# Tuning a minibinder against the peptide chaperone PqqD

The target was PqqD, the peptide chaperone of pyrroloquinoline quinone biosynthesis, from Acidisoma: MTIASDSIPAFPRGIKCRFDAARSVWVLLTPERAMMPDESAQAVLSAIDGTRTVSGIVADLAVRFQAPSEVILADVLELLTDLADRGIVIDRRAVP

The starting design was a minibinder of 64 residues: DREVARIVDPEGRYEIIIEVDEEGDYDIIIEDRDGRVVYYLLLVPSLEEAIEIGLRKAEEVVLN

In silico complex, binder last:
Amino acid sequence: MTIASDSIPAFPRGIKCRFDAARSVWVLLTPERAMMPDESAQAVLSAIDGTRTVSGIVADLAVRFQAPSEVILADVLELLTDLADRGIVIDRRAVP
Amino acid sequence: DREVARIVDPEGRYEIIIEVDEEGDYDIIIEDRDGRVVYYLLLVPSLEEAIEIGLRKAEEVVLN
């Protein structure tokens, strides 16, 4: 599955992103185990709400990190496509 | 997701957090005194069942 700038990323049922206060990191809860994404992945995953497009998320991240949105977009698309291939993220727009 | 219950161990060893999702299913999350997630179970169909499971698993966390 390929994620594009107009995709609406969401977590499928049985996947949840939650803040772990003990470690001050976002963790990804899956049916098999909890996973700790790296710092840049956490920023993206914590922004997923099932309603905003990738481009909307990228715009917020570009402001937050004071970086060009085209650079952020490329990184976000690569990450989300990898996660979609692994069944961790879906594109709500592609589910009619 | 919306938090609908939080059961706090009087001795401070754990907290059981129960949230409901958009579909009406419940997620159980148990945190230890440091805030580390030590147990979770997603998509439980009723609040009563989620509370029962959470309480049982919290006892296991304390004993282990």
């Amino acid at each position: 599955m390929t994620i594009a700038s107009d995709s609406i990323p969401a977590f499928p049922r049985g996947i949840k992103c939650r803040f772990d206060a003990a470690r001050s990191v976002w963790v990804l809860l899956t049916p098999e185990r909890a996973m700790m994404p790296d710092e840049s992945a956490q920023a993206v995953l914590s922004a997923i709400d099932g309603t905003r497009t990738v481009s909307g998320i990228v715009a917020d991240l570009a402001v937050r990190f004071q970086a060009p949105s085209e650079v952020i977009l490329a990184d976000v698309l690569e990450l989300l496509t990898d996660l979609a291939d692994r069944g961790i993220v879906i594109d709500r727009r592609a589910v009619p | 997701d919306r938090e609908v219950a939080r059961i706090v161990d009087p001795e401070g060893r754990y907290e059981i957090i129960i949230e409901v999702d958009e579909e009406g299913d419940y997620d159980i999350i148990i945190e230890d005194r440091d805030g580390r997630v030590v147990y979770y179970l997603l998509l439980v169909p009723s609040l009563e069942e989620a509370i029962e499971i959470g309480l049982r698993k919290a006892e296991e966390v304390v004993l282990n």

The site on PqqD combined the basic residues Arg13, Lys16 and Arg18 with a less polar surface around Gly14, Ile15 and Leu29. Backbone groups at Thr30, Arg33 and Ala34 offered hydrogen bonds, and the stretch from Asp20 to Arg23 bordered the site. The binder met the basic residues mainly with acidic side chains from its second and third strands, while its fourth strand presented Tyr40, Leu42 and Leu43.

All structures and effects on binding were computed, not measured. Each step introduced one or two mutations into the template, meaning the best design so far, and was judged against it.

## The basic patch and its neighbours

The first step changed binder Glu23 to Trp and Asp34 to Ala, a pair predicted to be neutral. Trp23 rested against target Arg13 as the glutamate had, and position 34 only grazed the target with either side chain. Binder Glu22 gained a salt bridge to target Arg92, while binder Asp21 lost its bridge to Arg13 and binder Ile29 lost contact with Lys16. These shifts may have cancelled out, and the starting design remained the template.

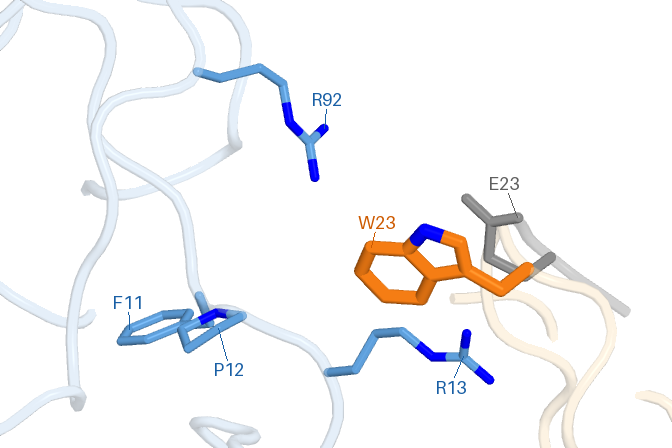
Binder Glu23 to Trp near target Pro12, Arg13 and Arg92, with the old side chain in gray, the new one in orange and the target residues in blue. Only one of the repeated predictions is pictured each time, with dashes for its possible hydrogen bonds; some don't hold up in repeat predictions, and the text doesn't count them.

Mutating binder Glu19 to Leu and Glu31 to Ala was predicted to be deleterious. Glu19 had formed salt bridges with target Lys16 and Arg18, and Glu31 with Arg18. The variant could not be placed reliably on the target, plausibly because uncharged side chains no longer complemented this positive surface.

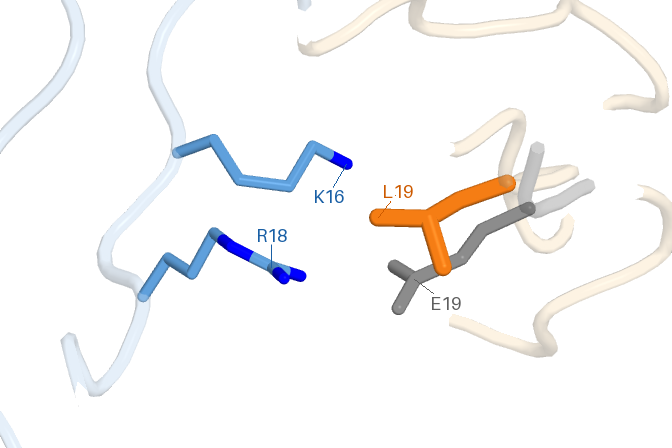
Binder Glu19 to Leu, with target Lys16 and Arg18.

Next came binder Asp21 to Glu with Leu42 to Tyr, and the predicted effect was strongly deleterious. Asp21 had paired with target Arg13, while Leu42 had lain against target Gly14, Ile15 and Lys16. No dependable bound structure emerged. The longer acid might have misplaced its charge, or the tyrosine hydroxyl might have been buried without a partner, but this step could not separate the two.

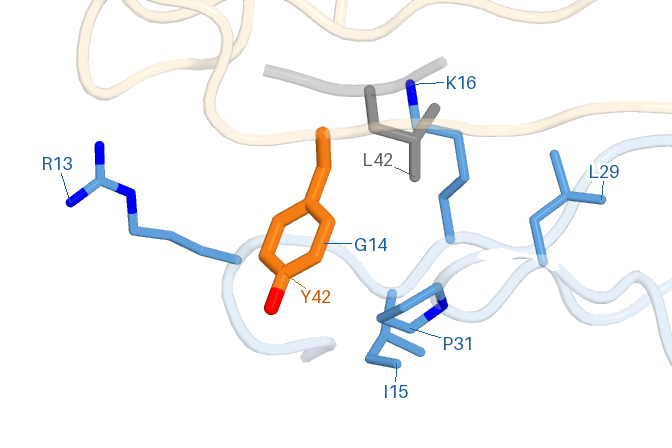
Binder Leu42 to Tyr beside target Gly14, Ile15, Lys16 and Leu29.

On its own, binder Leu42 to Arg was predicted to be strongly deleterious. The binding mode became uncertain, so new contacts could not be read. Arginine probably gave up the leucine's nonpolar packing while bringing a positive charge close to target Lys16.

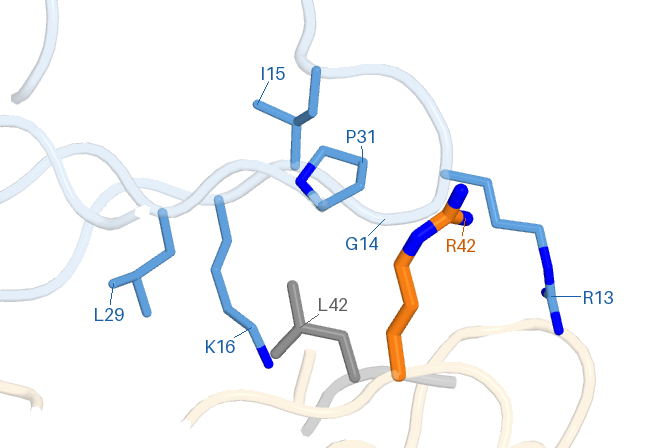
Binder Leu42 to Arg, with target Arg13 through Lys16, Leu29 and Pro31.

## The fourth strand and the surrounding acids

Binder Asp27 to Gln and Tyr40 to Leu were together predicted to be strongly deleterious. Asp27 had lain along target Lys16 and formed a salt bridge with it. Tyr40 had covered target Leu29, Thr30 and Ala34 and hydrogen bonded to the backbone of Thr30, Arg33 and Ala34. Glutamine lacks the charge and leucine lacks both ring and hydroxyl, so either could explain why no convincing complex was found.

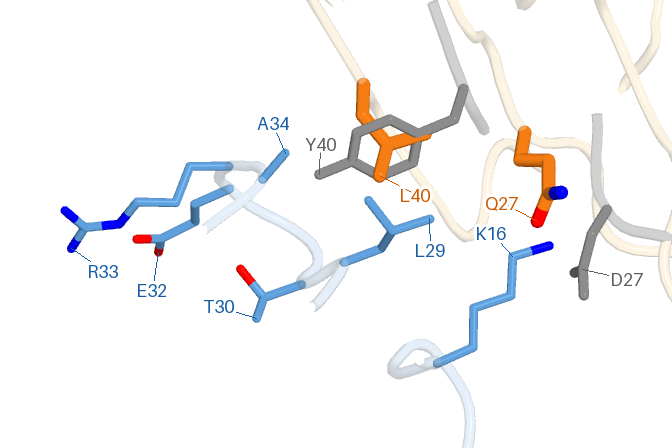
Binder Tyr40 to Leu and Asp27 to Gln, with target Lys16, Leu29, Thr30, Arg33 and Ala34.

The prediction for binder Glu23 to Arg with Leu43 to Tyr was deleterious. Both original residues had touched target Arg13, and Leu43 had also reached Gly14. The variant's position on the target was unclear. Repulsion between the arginines was one possible cause, and a poor fit of the bulkier tyrosine was another.

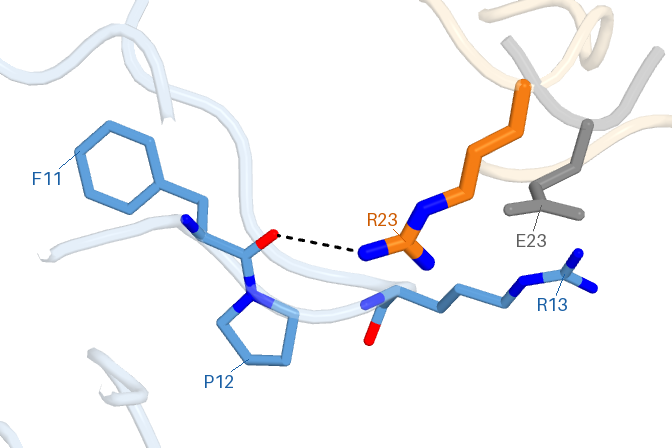
Binder Glu23 to Arg near target Phe11, Pro12 and Arg13.

Shortening binder Leu42 to Val was predicted to be deleterious. Although the model was too uncertain to show it, valine may have fallen short of the surface from target Gly14 to Lys16 that leucine had covered. Being nonpolar was apparently not enough here.

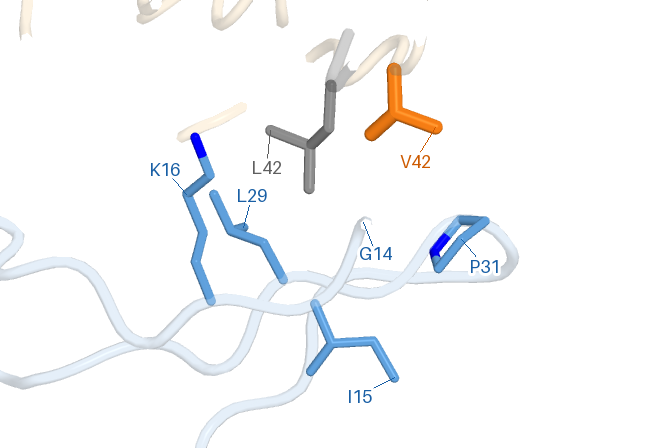
Binder Leu42 to Val, with target Gly14, Ile15, Lys16 and Leu29.

Binder Tyr40 to Phe, also a single mutation, was predicted to be deleterious. It removed only the hydroxyl, the group that had hydrogen bonded to the target backbone, yet the complex was no longer well defined. This clean comparison suggested that the ring needed a polar group to anchor it.

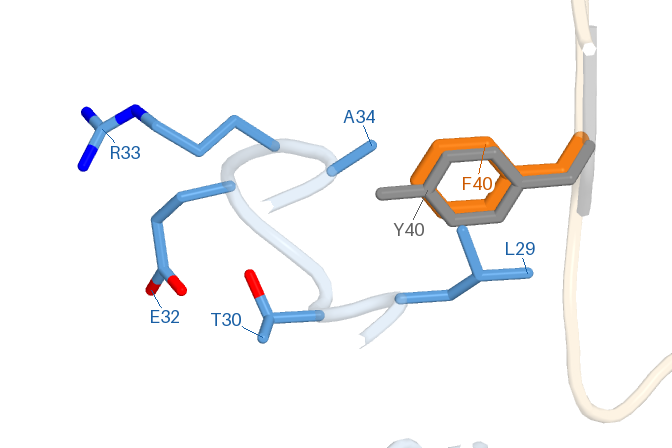
Binder Tyr40 to Phe among target Leu29, Thr30, Arg33 and Ala34.

A step combining binder Asp1 to Pro with Tyr40 to Val was predicted to be strongly deleterious. Proline could not replace the salt bridge from Asp1 to target Lys16, and valine had neither the tyrosine's reach nor its hydroxyl. With no trustworthy bound arrangement, the share of each mutation stayed unknown.

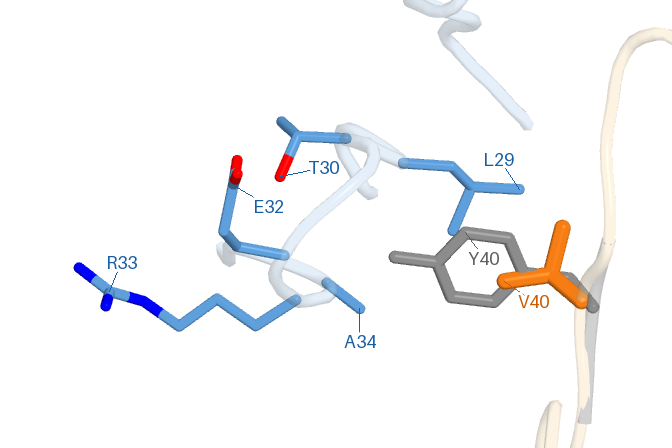
Binder Tyr40 to Val, laid onto the earlier design's pose, with target Leu29, Thr30, Arg33 and Ala34.

Binder Glu19 to Asp was predicted to be neutral. The shorter acid kept the salt bridge to target Lys16 but lost the one to Arg18. That loss may have been affordable because binder Glu31 also paired with Arg18. The template was still the starting design.

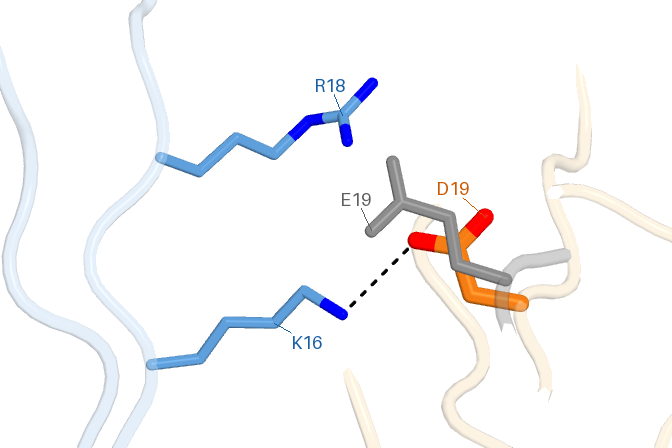
Binder Glu19 to Asp facing target Lys16 and Arg18.

## The binder's loop and N terminus

Changing binder Val37 to Ile was predicted to be beneficial. Valine had only brushed target Asp20, whereas isoleucine packed against Arg18 and Asp20, and its backbone hydrogen bonded to Asp20. The extra carbon seemed to seat the loop more closely, outweighing a lost contact between binder Ile29 and target Lys16. This variant became the template.

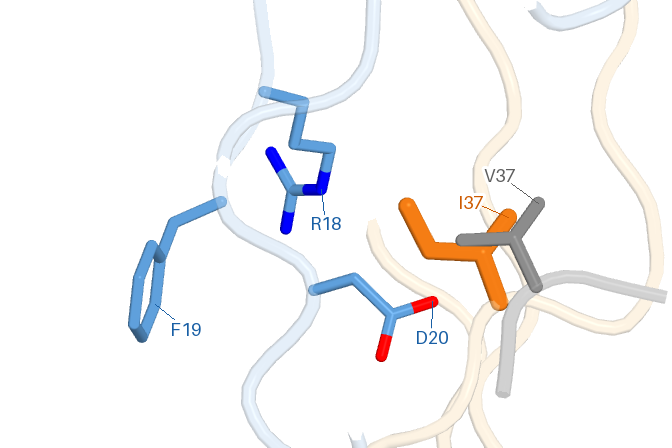
Binder Val37 to Ile, with target Arg18, Phe19 and Asp20.

On that template, binder Asp1 to Tyr was predicted to be deleterious. The aspartate had made a salt bridge with target Lys16, while the tyrosine found no lasting partner on the target. Even at the end of the chain, a complementary charge appeared to count.

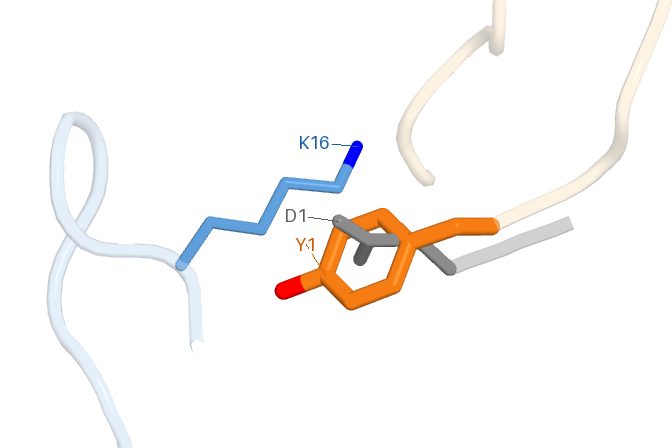
Binder Asp1 to Tyr, with target Lys16.

## The surface around target Leu29

Binder Tyr40 to Trp and Leu42 to Phe, introduced together, were predicted to be beneficial. Trp40 lay against target Leu29, Arg33 and Ala34, and of the tyrosine's hydrogen bonds it kept the one to the Thr30 backbone. Phe42 retained the leucine's contacts with target Gly14, Ile15 and Lys16 and added Leu29, which binder Ile37 now touched as well. Fuller burial of Leu29 was a likely explanation, though neither mutation could be credited alone. Both were carried forward.

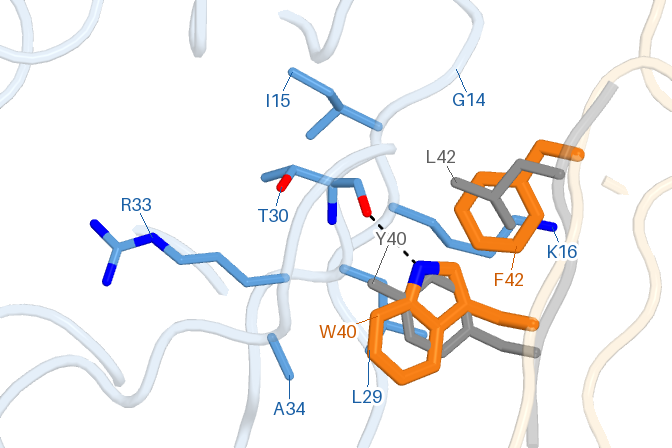
Binder Tyr40 to Trp and Leu42 to Phe, with target Gly14 through Lys16, Leu29, Thr30, Arg33 and Ala34.

For binder Trp40 to Asn, the predicted effect was strongly deleterious, and the binder had no clear placement. Asparagine can donate a hydrogen bond, but it is too small to cover target Leu29, Arg33 and Ala34 as the indole had. Taken with the earlier phenylalanine variant, this suggested that position 40 needed a large ring and a donor together.

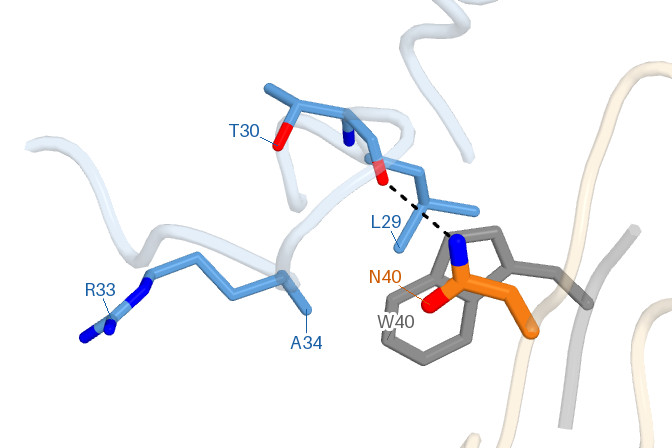
Binder Trp40 to Asn beside target Leu29, Thr30, Arg33 and Ala34.

## The rim near target Asp20

Binder Glu23 to Gln with Ile37 to Leu was predicted to be deleterious. Gln23 stayed against target Arg13 and added a hydrogen bond to it. Leu37 reproduced the isoleucine's contacts with target Arg18, Asp20 and Leu29, including the backbone hydrogen bond. The contacts therefore did not explain the result, and the template kept Glu23 and Ile37.

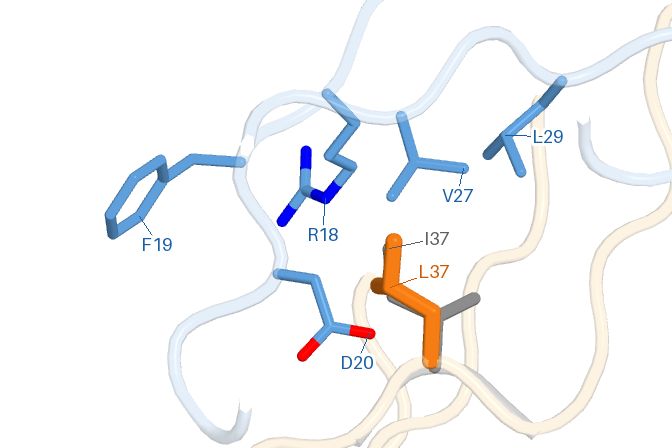
Binder Ile37 to Leu, with target Arg18, Asp20, Val27 and Leu29.

Mutating binder Ile30 to Val and Arg36 to Gly was predicted to be beneficial. Position 30 had no persistent target contact before or after. Arg36 had leaned on target Ala22 close to the like charge of target Arg23, whereas Gly36 only skimmed Asp20 and Ala22. Binder Ile29 gained packing against target Leu29, as did binder Asp34 against Ala22. Target Arg18 lost both an unfavorable neighbour, binder Arg6, and its salt bridge to binder Glu31. Reduced repulsion and a more pliable loop might account for the gain, although an indirect effect of Val30 could not be excluded. Both mutations entered the template.

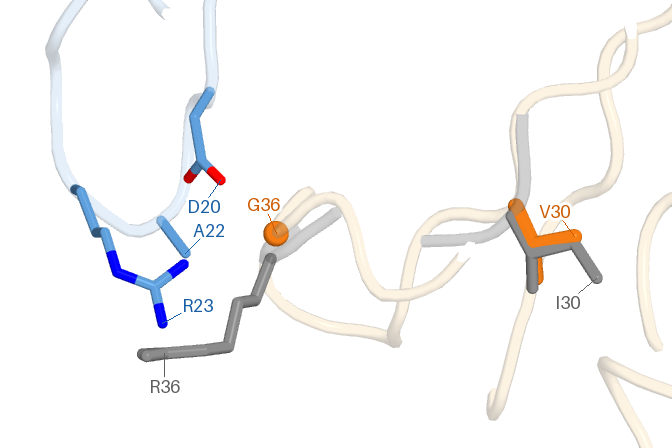
Binder Arg36 to Gly and Ile30 to Val, with target Asp20, Ala22 and Arg23.

## The whole interface

The best design carried Val30, Gly36, Ile37, Trp40 and Phe42. Together these mutations were predicted to be strongly beneficial relative to the start, and the interface was modelled with confidence.

Its sequence was: DREVARIVDPEGRYEIIIEVDEEGDYDIIVEDRDGGIVYWLFLVPSLEEAIEIGLRKAEEVVLN

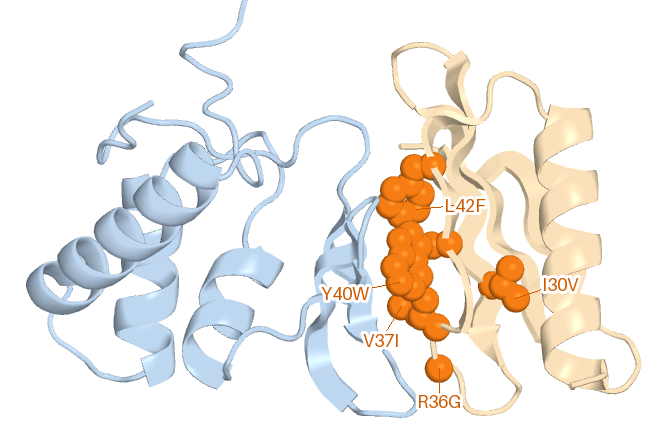
The final complex, with the target in pale blue, the binder in pale orange and the side chains that differ from the start as orange spheres.

The predictions favored a binder that covered the surface around target Leu29 with large side chains. At binder position 40 this meant an aromatic ring able to hydrogen bond to the target backbone, as in Trp or Tyr, while Phe and Asn fared worse. Position 42 suited a sizeable nonpolar residue, either Leu or, alongside Trp40, Phe, and suited neither the shorter Val nor the charged Arg. At position 37, Ile was preferred over Val for holding the loop against target Asp20.

Around that centre, the predictions favored keeping acids opposite the basic patch: binder Asp1, Glu19 and Asp27 met target Lys16, Glu19 also met Arg18, and binder Asp21 and Asp25 met Arg13. Not every salt bridge was essential, and most were never tested alone. Even so, the computed results argued against stripping acids from this face, shrinking the side chains at positions 40 and 42, or placing positive charge near the target's lysine and arginines.